The target was cytochrome c oxidase assembly factor 6 from Saccharomycetaceae.

Target sequence: MGLFSFDGGKKESQPPNTRSQRKLCWESRDAFFQCLDKADILDAMDPKNSKSIKSHCKVENEKFEENCAHSWIKYFKEKRVIDFKREQTIKRIEQEAKQRERNQ

Starting antibody Fv, its heavy (H:) and light (L:) chains each numbered sequentially: VH: QVQLVQSGAEVKKPGASVKVSCKASGYTFTGYYIHWVRQAPGQGLEWMGRINPKFDVKKYAPRLQDRVTMTRDTSTSTVYMELSSLRSEDTAVYYCARSEIYSKSLDYWGQGTTVTVSS VL: DVVMTQSPLSLPVTLGQPASISCKSSQSLVRSLFGNTLNWFQQRPGQSPRRLIYEASFRDSGVPDRFSGSGSGTDFTLKISRVEAEDVGVYYCMQSYQLPLTFGQGTRLEIK

In silico complex, binder last:
């Protein structure tokens, strides 16, 4: 629904409303990523997923894009995929180590 | 030790329903999908559907979607598959199987539950 | 739906000799984050299926190294370098590219 909310927060090292804006962005991100999890979608930037995202996660995506700066949206989508790839690599290394142990 | 233990064999008449359970242990139940796959006597494997236990989200094979229901109980780490309006063609061994998120590969399987539909 | 076609459907093999099973899909099984989404399963007589190979070529835990998977795109092969008596059973390929998951018809491996 609404635009970014601005509160009169601390002014010196932190802009007013920045903490509230970050919290809204992070909550919207988490809601969108949870919707992606439910829809079995990993990579939100893959064109093959665009139709599925629009049909299953339209509201969550719109709130995420509304509440976060564009650079943060891109960063979080990329980080989600990078984190998954890291986990998959670790699992493969562990699997290979188990196979060597059994063969030795 | 990952383990999927299924309920026992069932004998049913045409038109009845059957509900098979699959109890998971040795891993975080809500972190993996549970699929159901059946095998008619002397035949190959047919995927029936899967459930995401974390969110209670289901996907069913199109040819079975009108007759199959999958549920779960997170407090007992158990998934249920119910098949209604049974026919003789539904005579099969029914397996539950686990998959990781997104990969959809079936890494651990239950022991199977024989369901016999006969008049 | 992705159609999976196995050949041969019956494979008599002399003990100690190699065996090769082909699996072809009706469309590419490559996914950018998962490579080739092709799996091989072994079903010994009277037992549940057991995963042997995932992502076309990675052996599952506890699978002997005489089993190997290869191929990409639409053409895949399972090889057993030296068939042992315990290898008797039916072998299935399965695509995990998309739902519904679909299996090949199975290849019955028998010792001659």
């Amino acid at each position: 629904m609404g635009l970014f909310s601005f509160d009169g927060g601390k002014k010196e090292s932190q802009p007013p409303n920045t903490r509230s804006q970050r919290k809204l962005c992070w909550e919207s991100r988490d809601a969108f990523f949870q919707c992606l999890d439910k829809a079995d979608i990993l990579d939100a930037m893959d064109p093959k997923n665009s139709k599925s995202i629009k049909s299953h996660c339209k509201v969550e995506n719109e709130k995420f894009e509304e509440n976060c700066a564009h650079s943060w949206i891109k960063y979080f989508k990329e980080k989600r995929v990078i984190d998954f790839k890291r986990e998959q690599t670790i699992k493969r290394i562990e699997q290979e180590a188990k196979q060597r142990e059994r063969n030795q | 030790q990952v383990q999927l233990v299924q309920s026992g064999a069932e004998v049913k008449k045409p038109g009845a329903s059957v509900k098979v359970s699959c109890k998971a242990s040795g891993y975080t139940f809500t972190g993996y999908y549970i699929h159901w796959v059946r095998q008619a006597p002397g035949q190959g494997l047919e995927w029936m559907g899967r459930i995401n236990p974390k969110f209670d989200v289901k996907k069913y094979a199109p040819r079975l979607q009108d007759r199959v229901t999958m549920t779960r109980d997170t407090s007992t780490s158990t998934v249920y598959m119910e098949l209604s309006s049974l026919r003789s063609e539904d005579t099969a061994v029914y397996y539950c199987a686990r998959s990781e998120i997104y990969s959809k590969s079936l890494d651990y399987w239950g022991q199977g539950t024989t369901v016999t539909v006969s008049s | 739906d992705v159609v999976m076609t196995q050949s041969p459907l019956s494979l008599p093999v002399t003990l100690g000799q190699p065996a090769s099973i082909s699996c072809k899909s009706s469309q590419s099984l490559v996914r950018s984050l998962f490579g080739n989404t092709l799996n091989w399963f072994q079903q010994r007589p009277g037992q549940s299926p057991r995963r042997l190979i995932y992502e076309a070529s990675f052996r599952d835990s506890g699978v002997p190294d005489r089993f190997s998977g290869s191929g990409s795109g639409t053409d895949f092969t399972l090889k057993i370098s030296r068939v042992e008596a315990e290898d008797v059973g039916v072998y299935y390929c399965m695509q995990s590219y998309q739902l519904p998951l679909t299996f090949g018809q199975g290849t019955r491996l028998e010792i001659k």

All structures and effects on binding described here were computed by a prediction model, not measured at the bench.

Trial 1 made H:Y102R in CDR-H3. The tyrosine hydrogen-bonded to target Asp37 and Arg80 and lay against Asp40, Ile41, Leu42 and Phe84. Given this mutation, the model expected weaker binding than for the starting design. It could not place the variant reliably, perhaps because a flexible cation was a poor substitute for a ring on this partly nonpolar patch.

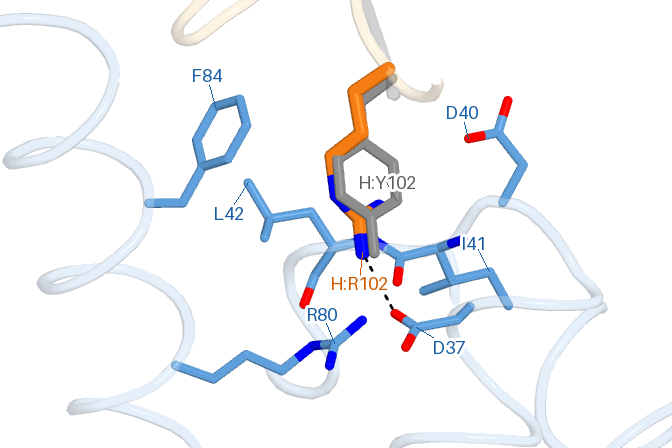
H:Y102R beside target Asp37, Asp40, Arg80 and Phe84, with the old side chain gray, the new one orange and target residues blue. Only one of the repeated predictions is pictured each time, with dashes for its possible hydrogen bonds; a bond that most other predictions lack is treated as absent in the text.

Trial 2 made H:E100W in CDR-H3, where the glutamate only grazed target Gln88. In silico, affinity fell. No dependable complex emerged, so crowding by the bulky indole remained only a guess.

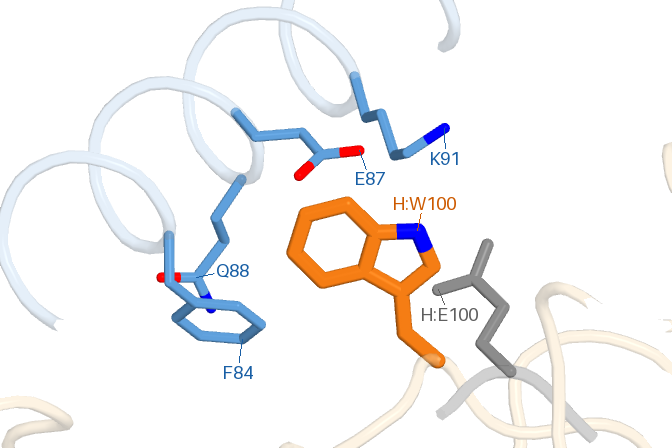
H:E100W with target Phe84, Glu87, Gln88 and Lys91.

Trial 3 made H:F55L in CDR-H2, replacing a ring that rested on target Gln34, Asp37 and Lys38. In this binder, the mutation reduced predicted binding. The docking became uncertain; leucine may have covered too little of that helix surface.

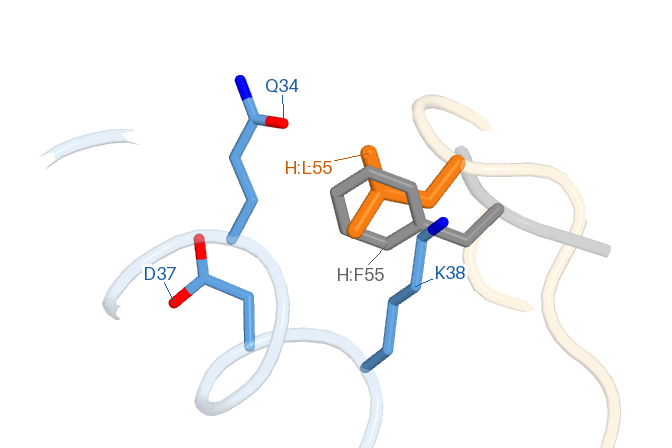
H:F55L with target Gln34, Asp37 and Lys38.

Trial 4 made H:E100I, again replacing the glutamate that brushed target Gln88. Computed affinity held about level, and the starting design remained the incumbent. Isoleucine settled against Gln88, but the closer contact apparently brought no net benefit.

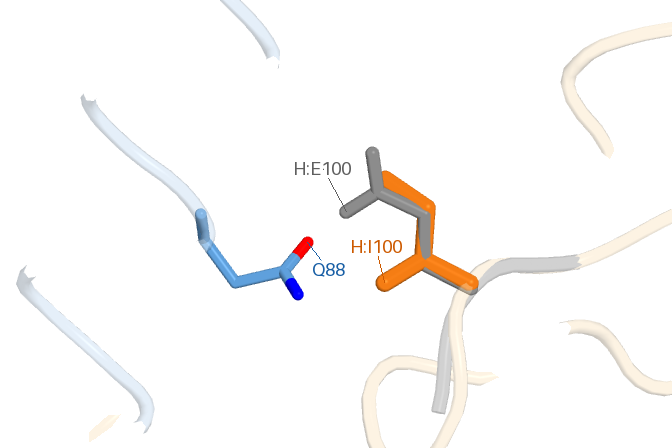
H:E100I with target Gln88, the old binder laid onto the new pose.

Trial 5 made H:Y102S, removing the tyrosine that linked target Asp37 and Arg80 and covered the patch around Leu42. The model expected diminished binding. It found no trustworthy arrangement, and serine was probably too short to put its hydroxyl where tyrosine's had been.

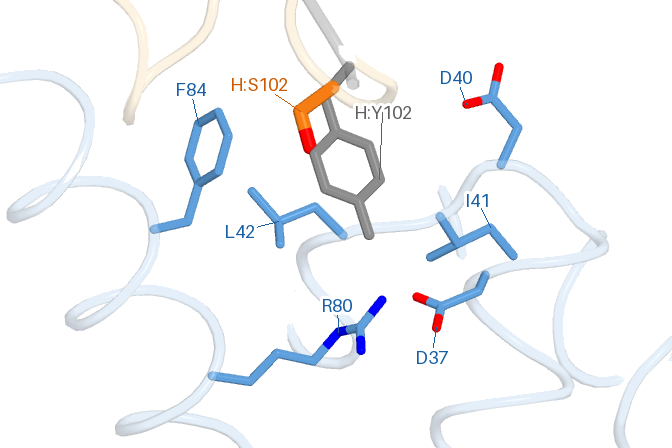
H:Y102S with target Asp37, Leu42, Arg80 and Phe84.

Trial 6 made H:I101F in CDR-H3, where isoleucine had marginal contact with target Phe84. In silico, affinity rose, and the variant became the incumbent. The phenylalanine made no lasting contact with the target, so the contacts did not explain the gain.

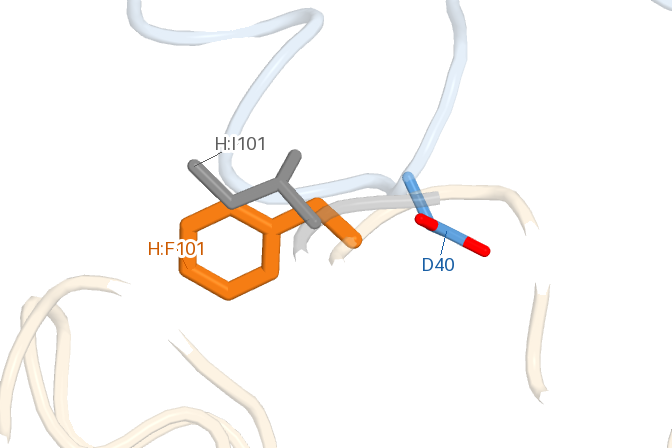
H:I101F with target Asp40.

Trial 7 made L:Y97E in CDR-L3, where tyrosine hydrogen-bonded to target Lys48. Predicted binding was essentially unaltered, and the mutation was not kept. Glutamate formed a salt bridge with the same lysine, seemingly trading one polar interaction for another of similar worth.

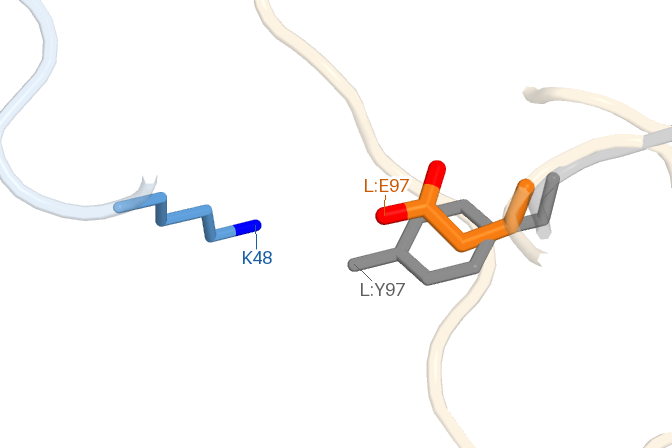
L:Y97E with target Lys48.

Trial 8 made H:F101M, replacing the phenylalanine that had no steady partner on the target. As a result, computed affinity increased, and this design became the incumbent. Methionine only skimmed target Phe84. Its flexible, unbranched chain may have suited the loop better than either predecessor, though the contacts did not establish that.

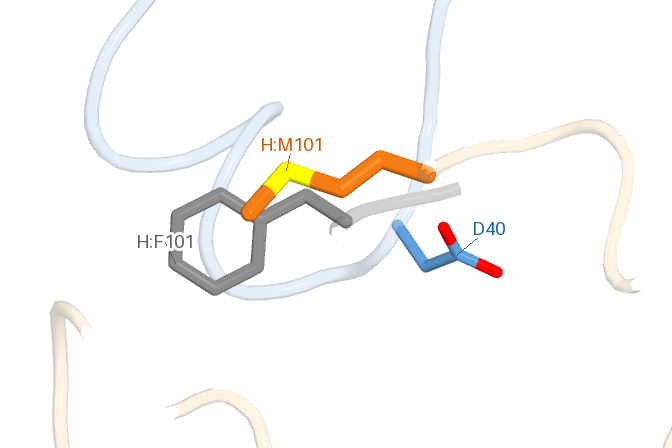
H:F101M with target Asp40.

Trial 9 made L:S32R in CDR-L1, where serine scarcely reached target Asp46. Given this change, the model expected much the same binding, and the incumbent stood. Arginine formed a salt bridge with target Asp43 and leaned on Asp46. The cost of desolvating and ordering a long charged side chain may have offset those contacts.

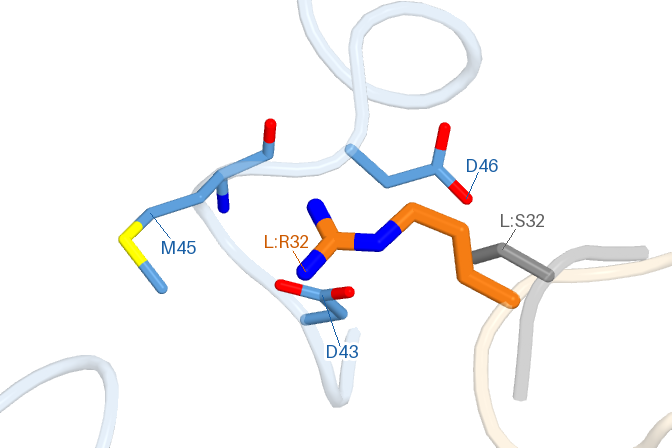
L:S32R with target Asp43, Met45 and Asp46.

Trial 10 made H:K104Y in CDR-H3, where lysine formed a salt bridge with target Asp40. In silico, the mutation raised affinity, and it was carried forward with H:Met101. Tyrosine both hydrogen-bonded to Asp40 and pressed against it. Since H:Arg50 also paired with that aspartate, a ring offering surface and a hydroxyl may have been worth more than another positive charge.

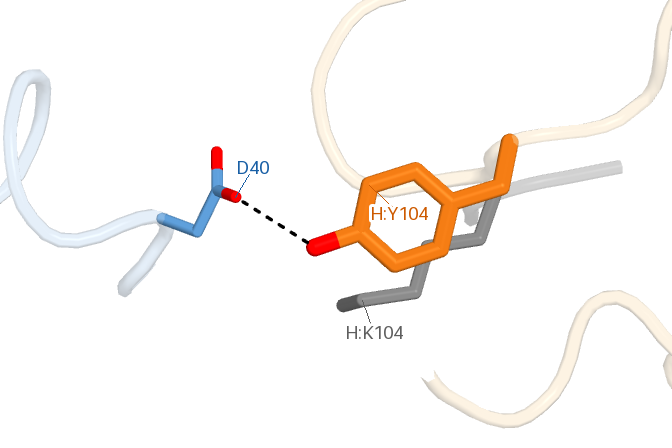
H:K104Y with target Asp40.

Trial 11 made H:S103P in CDR-H3, at a serine that lightly touched target Gln88. In this binder, the mutation sharply reduced predicted binding. Proline touched Gln88 just as lightly, but neighbouring H:Tyr102 lost its hydrogen bonds to target Asp37 and Arg80, and L:Leu33 came away from target Asp43. New contacts, from H:Met101 to target Phe84, the H:Tyr102 backbone to Gln88 and L:Phe34 to Lys85, did not compensate. Proline's constrained backbone probably reshaped the loop and shifted the tyrosine.

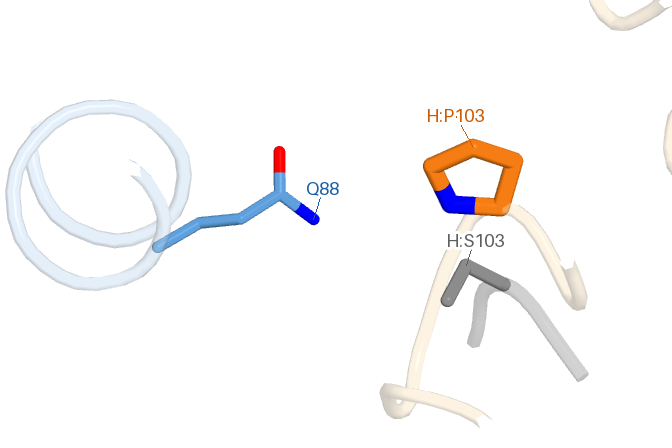
H:S103P with target Gln88.

Trial 12 made H:Y102L, at the tyrosine that bonded to target Asp37 and Arg80 and rested on Asp40, Ile41, Leu42 and Phe84. Computed affinity decreased steeply. Leucine still met Asp40, Leu42 and Phe84 but made neither hydrogen bond. H:Glu100 lost its packing against target Gln88 and its salt bridge to Arg92, and H:Tyr104 no longer lay against Asp40, although L:Leu33 gained contact with target Lys85. Nonpolar bulk alone seemed unable to seat the loop.

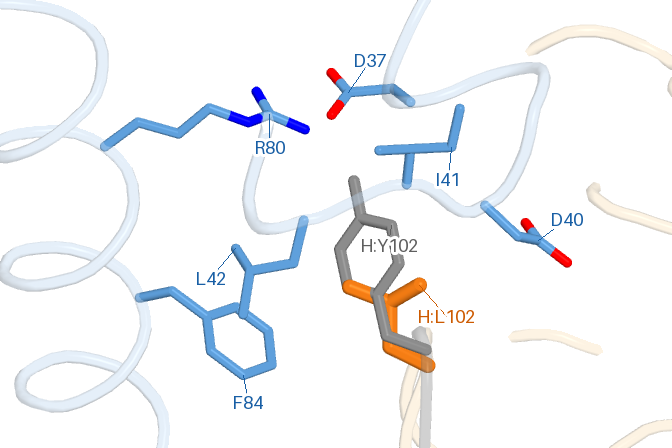
H:Y102L with target Asp37, Asp40, Leu42, Arg80 and Phe84.

Trial 13 made H:E100M. In the incumbent, this glutamate lay against target Gln88, hydrogen-bonded to it and formed a salt bridge with Arg92. The model expected diminished binding. Methionine kept only the packing against Gln88, and the backbone hydrogen bond between L:Leu33 and target Lys85 disappeared. Isoleucine had been tolerated when the glutamate was hardly engaged, so the charge likely mattered more once it had partners.

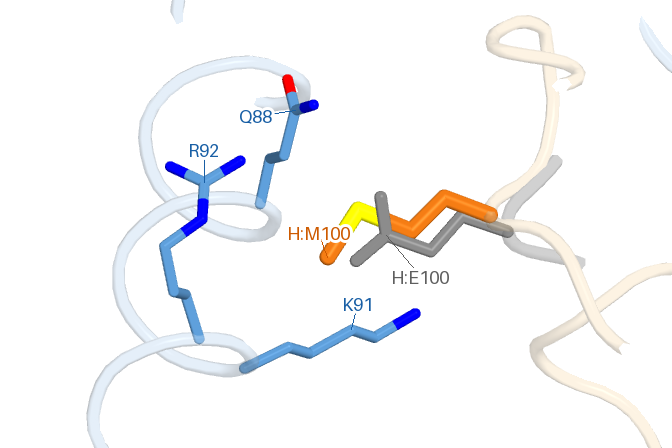
H:E100M with target Gln88, Lys91 and Arg92.

Trial 14 made H:N52K in CDR-H2, where asparagine had faint contact with target Asp37. In silico, affinity dropped greatly. Lysine hydrogen-bonded to the backbone of target Asp37 and Lys38 and lay against Asp40 in a salt bridge, while L:Leu33 lost its backbone bond to target Lys85. The contacts did not readily explain so large a loss; another cation near H:Arg50 may have been costly to bury.

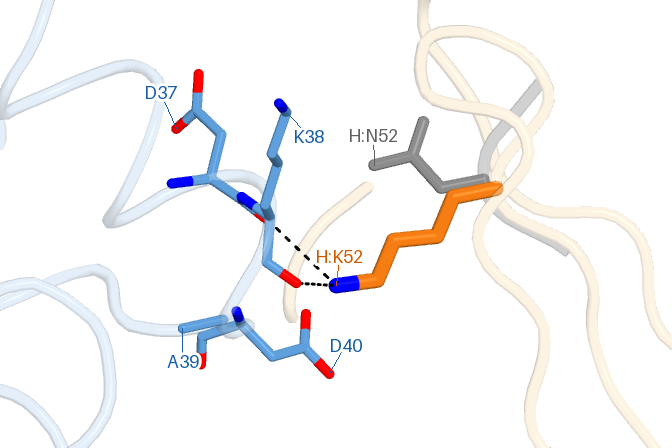
H:N52K with target Asp37, Lys38, Ala39 and Asp40.

Trial 15 made L:L33F in CDR-L1. The leucine nestled against target Leu42, Asp43 and Val81 and made a backbone hydrogen bond to Lys85. The mutation reduced predicted binding. Phenylalanine touched Leu42, Val81 and Lys85 but lacked the hydrogen bond and the Asp43 contact. Elsewhere, H:Tyr32 met target Lys91 and hydrogen-bonded to Gln95, and H:Met101 met Phe84, suggesting that the larger ring nudged the antibody into a less favorable position.

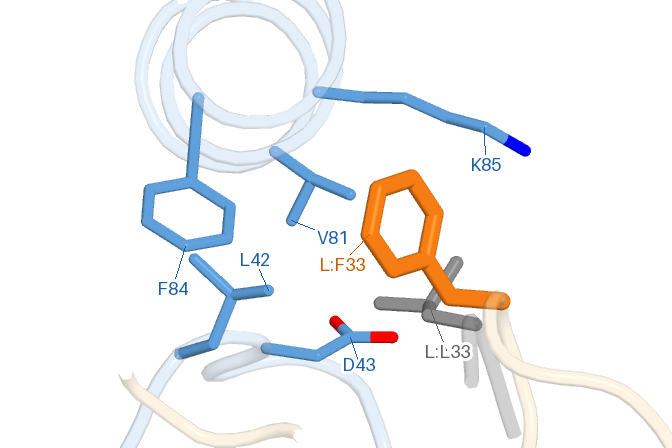
L:L33F with target Leu42, Asp43, Val81, Phe84 and Lys85.

Trial 16 made H:Y102G, deleting the side chain that joined target Asp37 and Arg80 and covered Leu42 and Phe84. As a result, computed affinity decreased by a wide margin. The model could not settle on a binding mode, plausibly because glycine both emptied the site and loosened the loop.

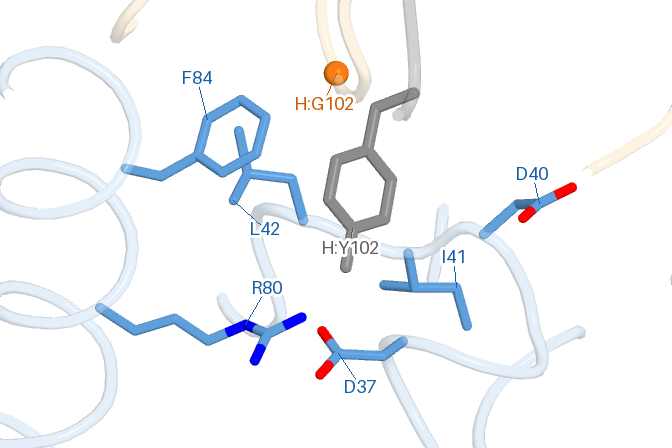
H:Y102G with target Asp37, Leu42, Arg80 and Phe84.

Trial 17 made H:R98Q at the base of CDR-H3, where arginine hydrogen-bonded to target Gln95. Given this mutation, the model expected weaker binding, and the incumbent was retained. Glutamine kept no consistent contact with the target, probably for lack of reach.

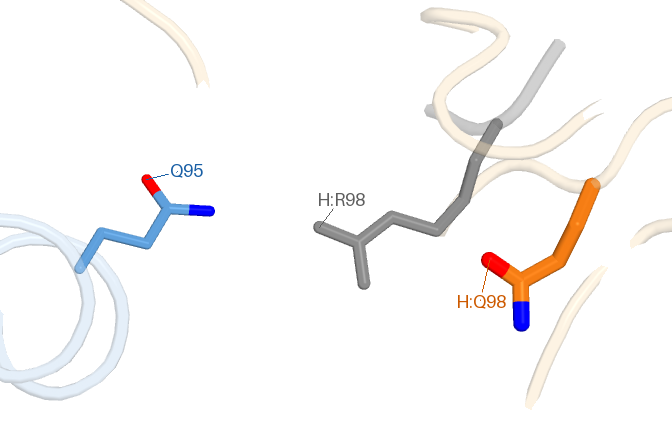
H:R98Q with target Gln95.

The best design overall was the incumbent from trial 10, carrying H:I101M/K104Y. Its predicted binding was far better than that of the start, and its interface was modelled with moderate confidence.

Final sequence: VH: QVQLVQSGAEVKKPGASVKVSCKASGYTFTGYYIHWVRQAPGQGLEWMGRINPKFDVKKYAPRLQDRVTMTRDTSTSTVYMELSSLRSEDTAVYYCARSEMYSYSLDYWGQGTTVTVSS VL: DVVMTQSPLSLPVTLGQPASISCKSSQSLVRSLFGNTLNWFQQRPGQSPRRLIYEASFRDSGVPDRFSGSGSGTDFTLKISRVEAEDVGVYYCMQSYQLPLTFGQGTRLEIK

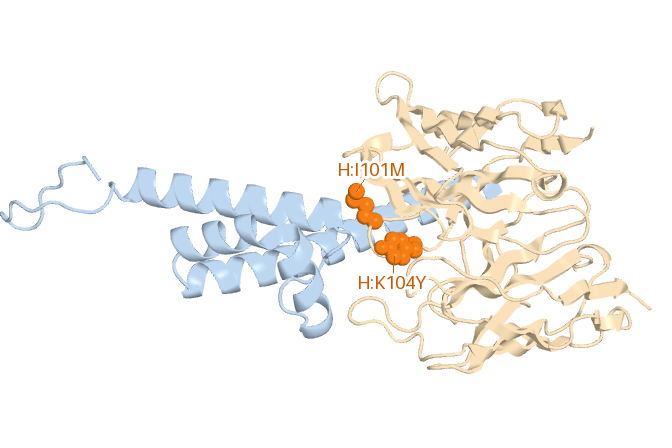
The whole final complex, with the target pale blue, the binder pale orange and the H:I101M/K104Y side chains as orange spheres.

The predictions favored an interface built around H:Tyr102, whose ring covered target Asp40, Ile41, Leu42 and Phe84 while it hydrogen-bonded to Asp37 and Arg80. Target Asp40 was further held by H:Tyr33, H:Arg50 and H:Tyr104, the last preferred over lysine. Along the target's later helical stretch, the model favored acidic H:Glu100 for Gln88 and Arg92 and the long donor H:Arg98 for Gln95. It preferred aromatic H:Phe55 against target Gln34, Asp37 and Lys38, but aliphatic L:Leu33 against Leu42 and Val81. H:Met101 was the best residue tried at its position, despite little direct contact.

The predictions argued against replacing H:Tyr102, following it with proline, putting lysine in place of H:Asn52, or exchanging H:Glu100 for tryptophan or methionine. New light-chain salt bridges to target Asp43 or Lys48 brought no clear predicted gain, so the model favored preserving the fit around H:Tyr102 and target Asp40 over simply adding charge pairs.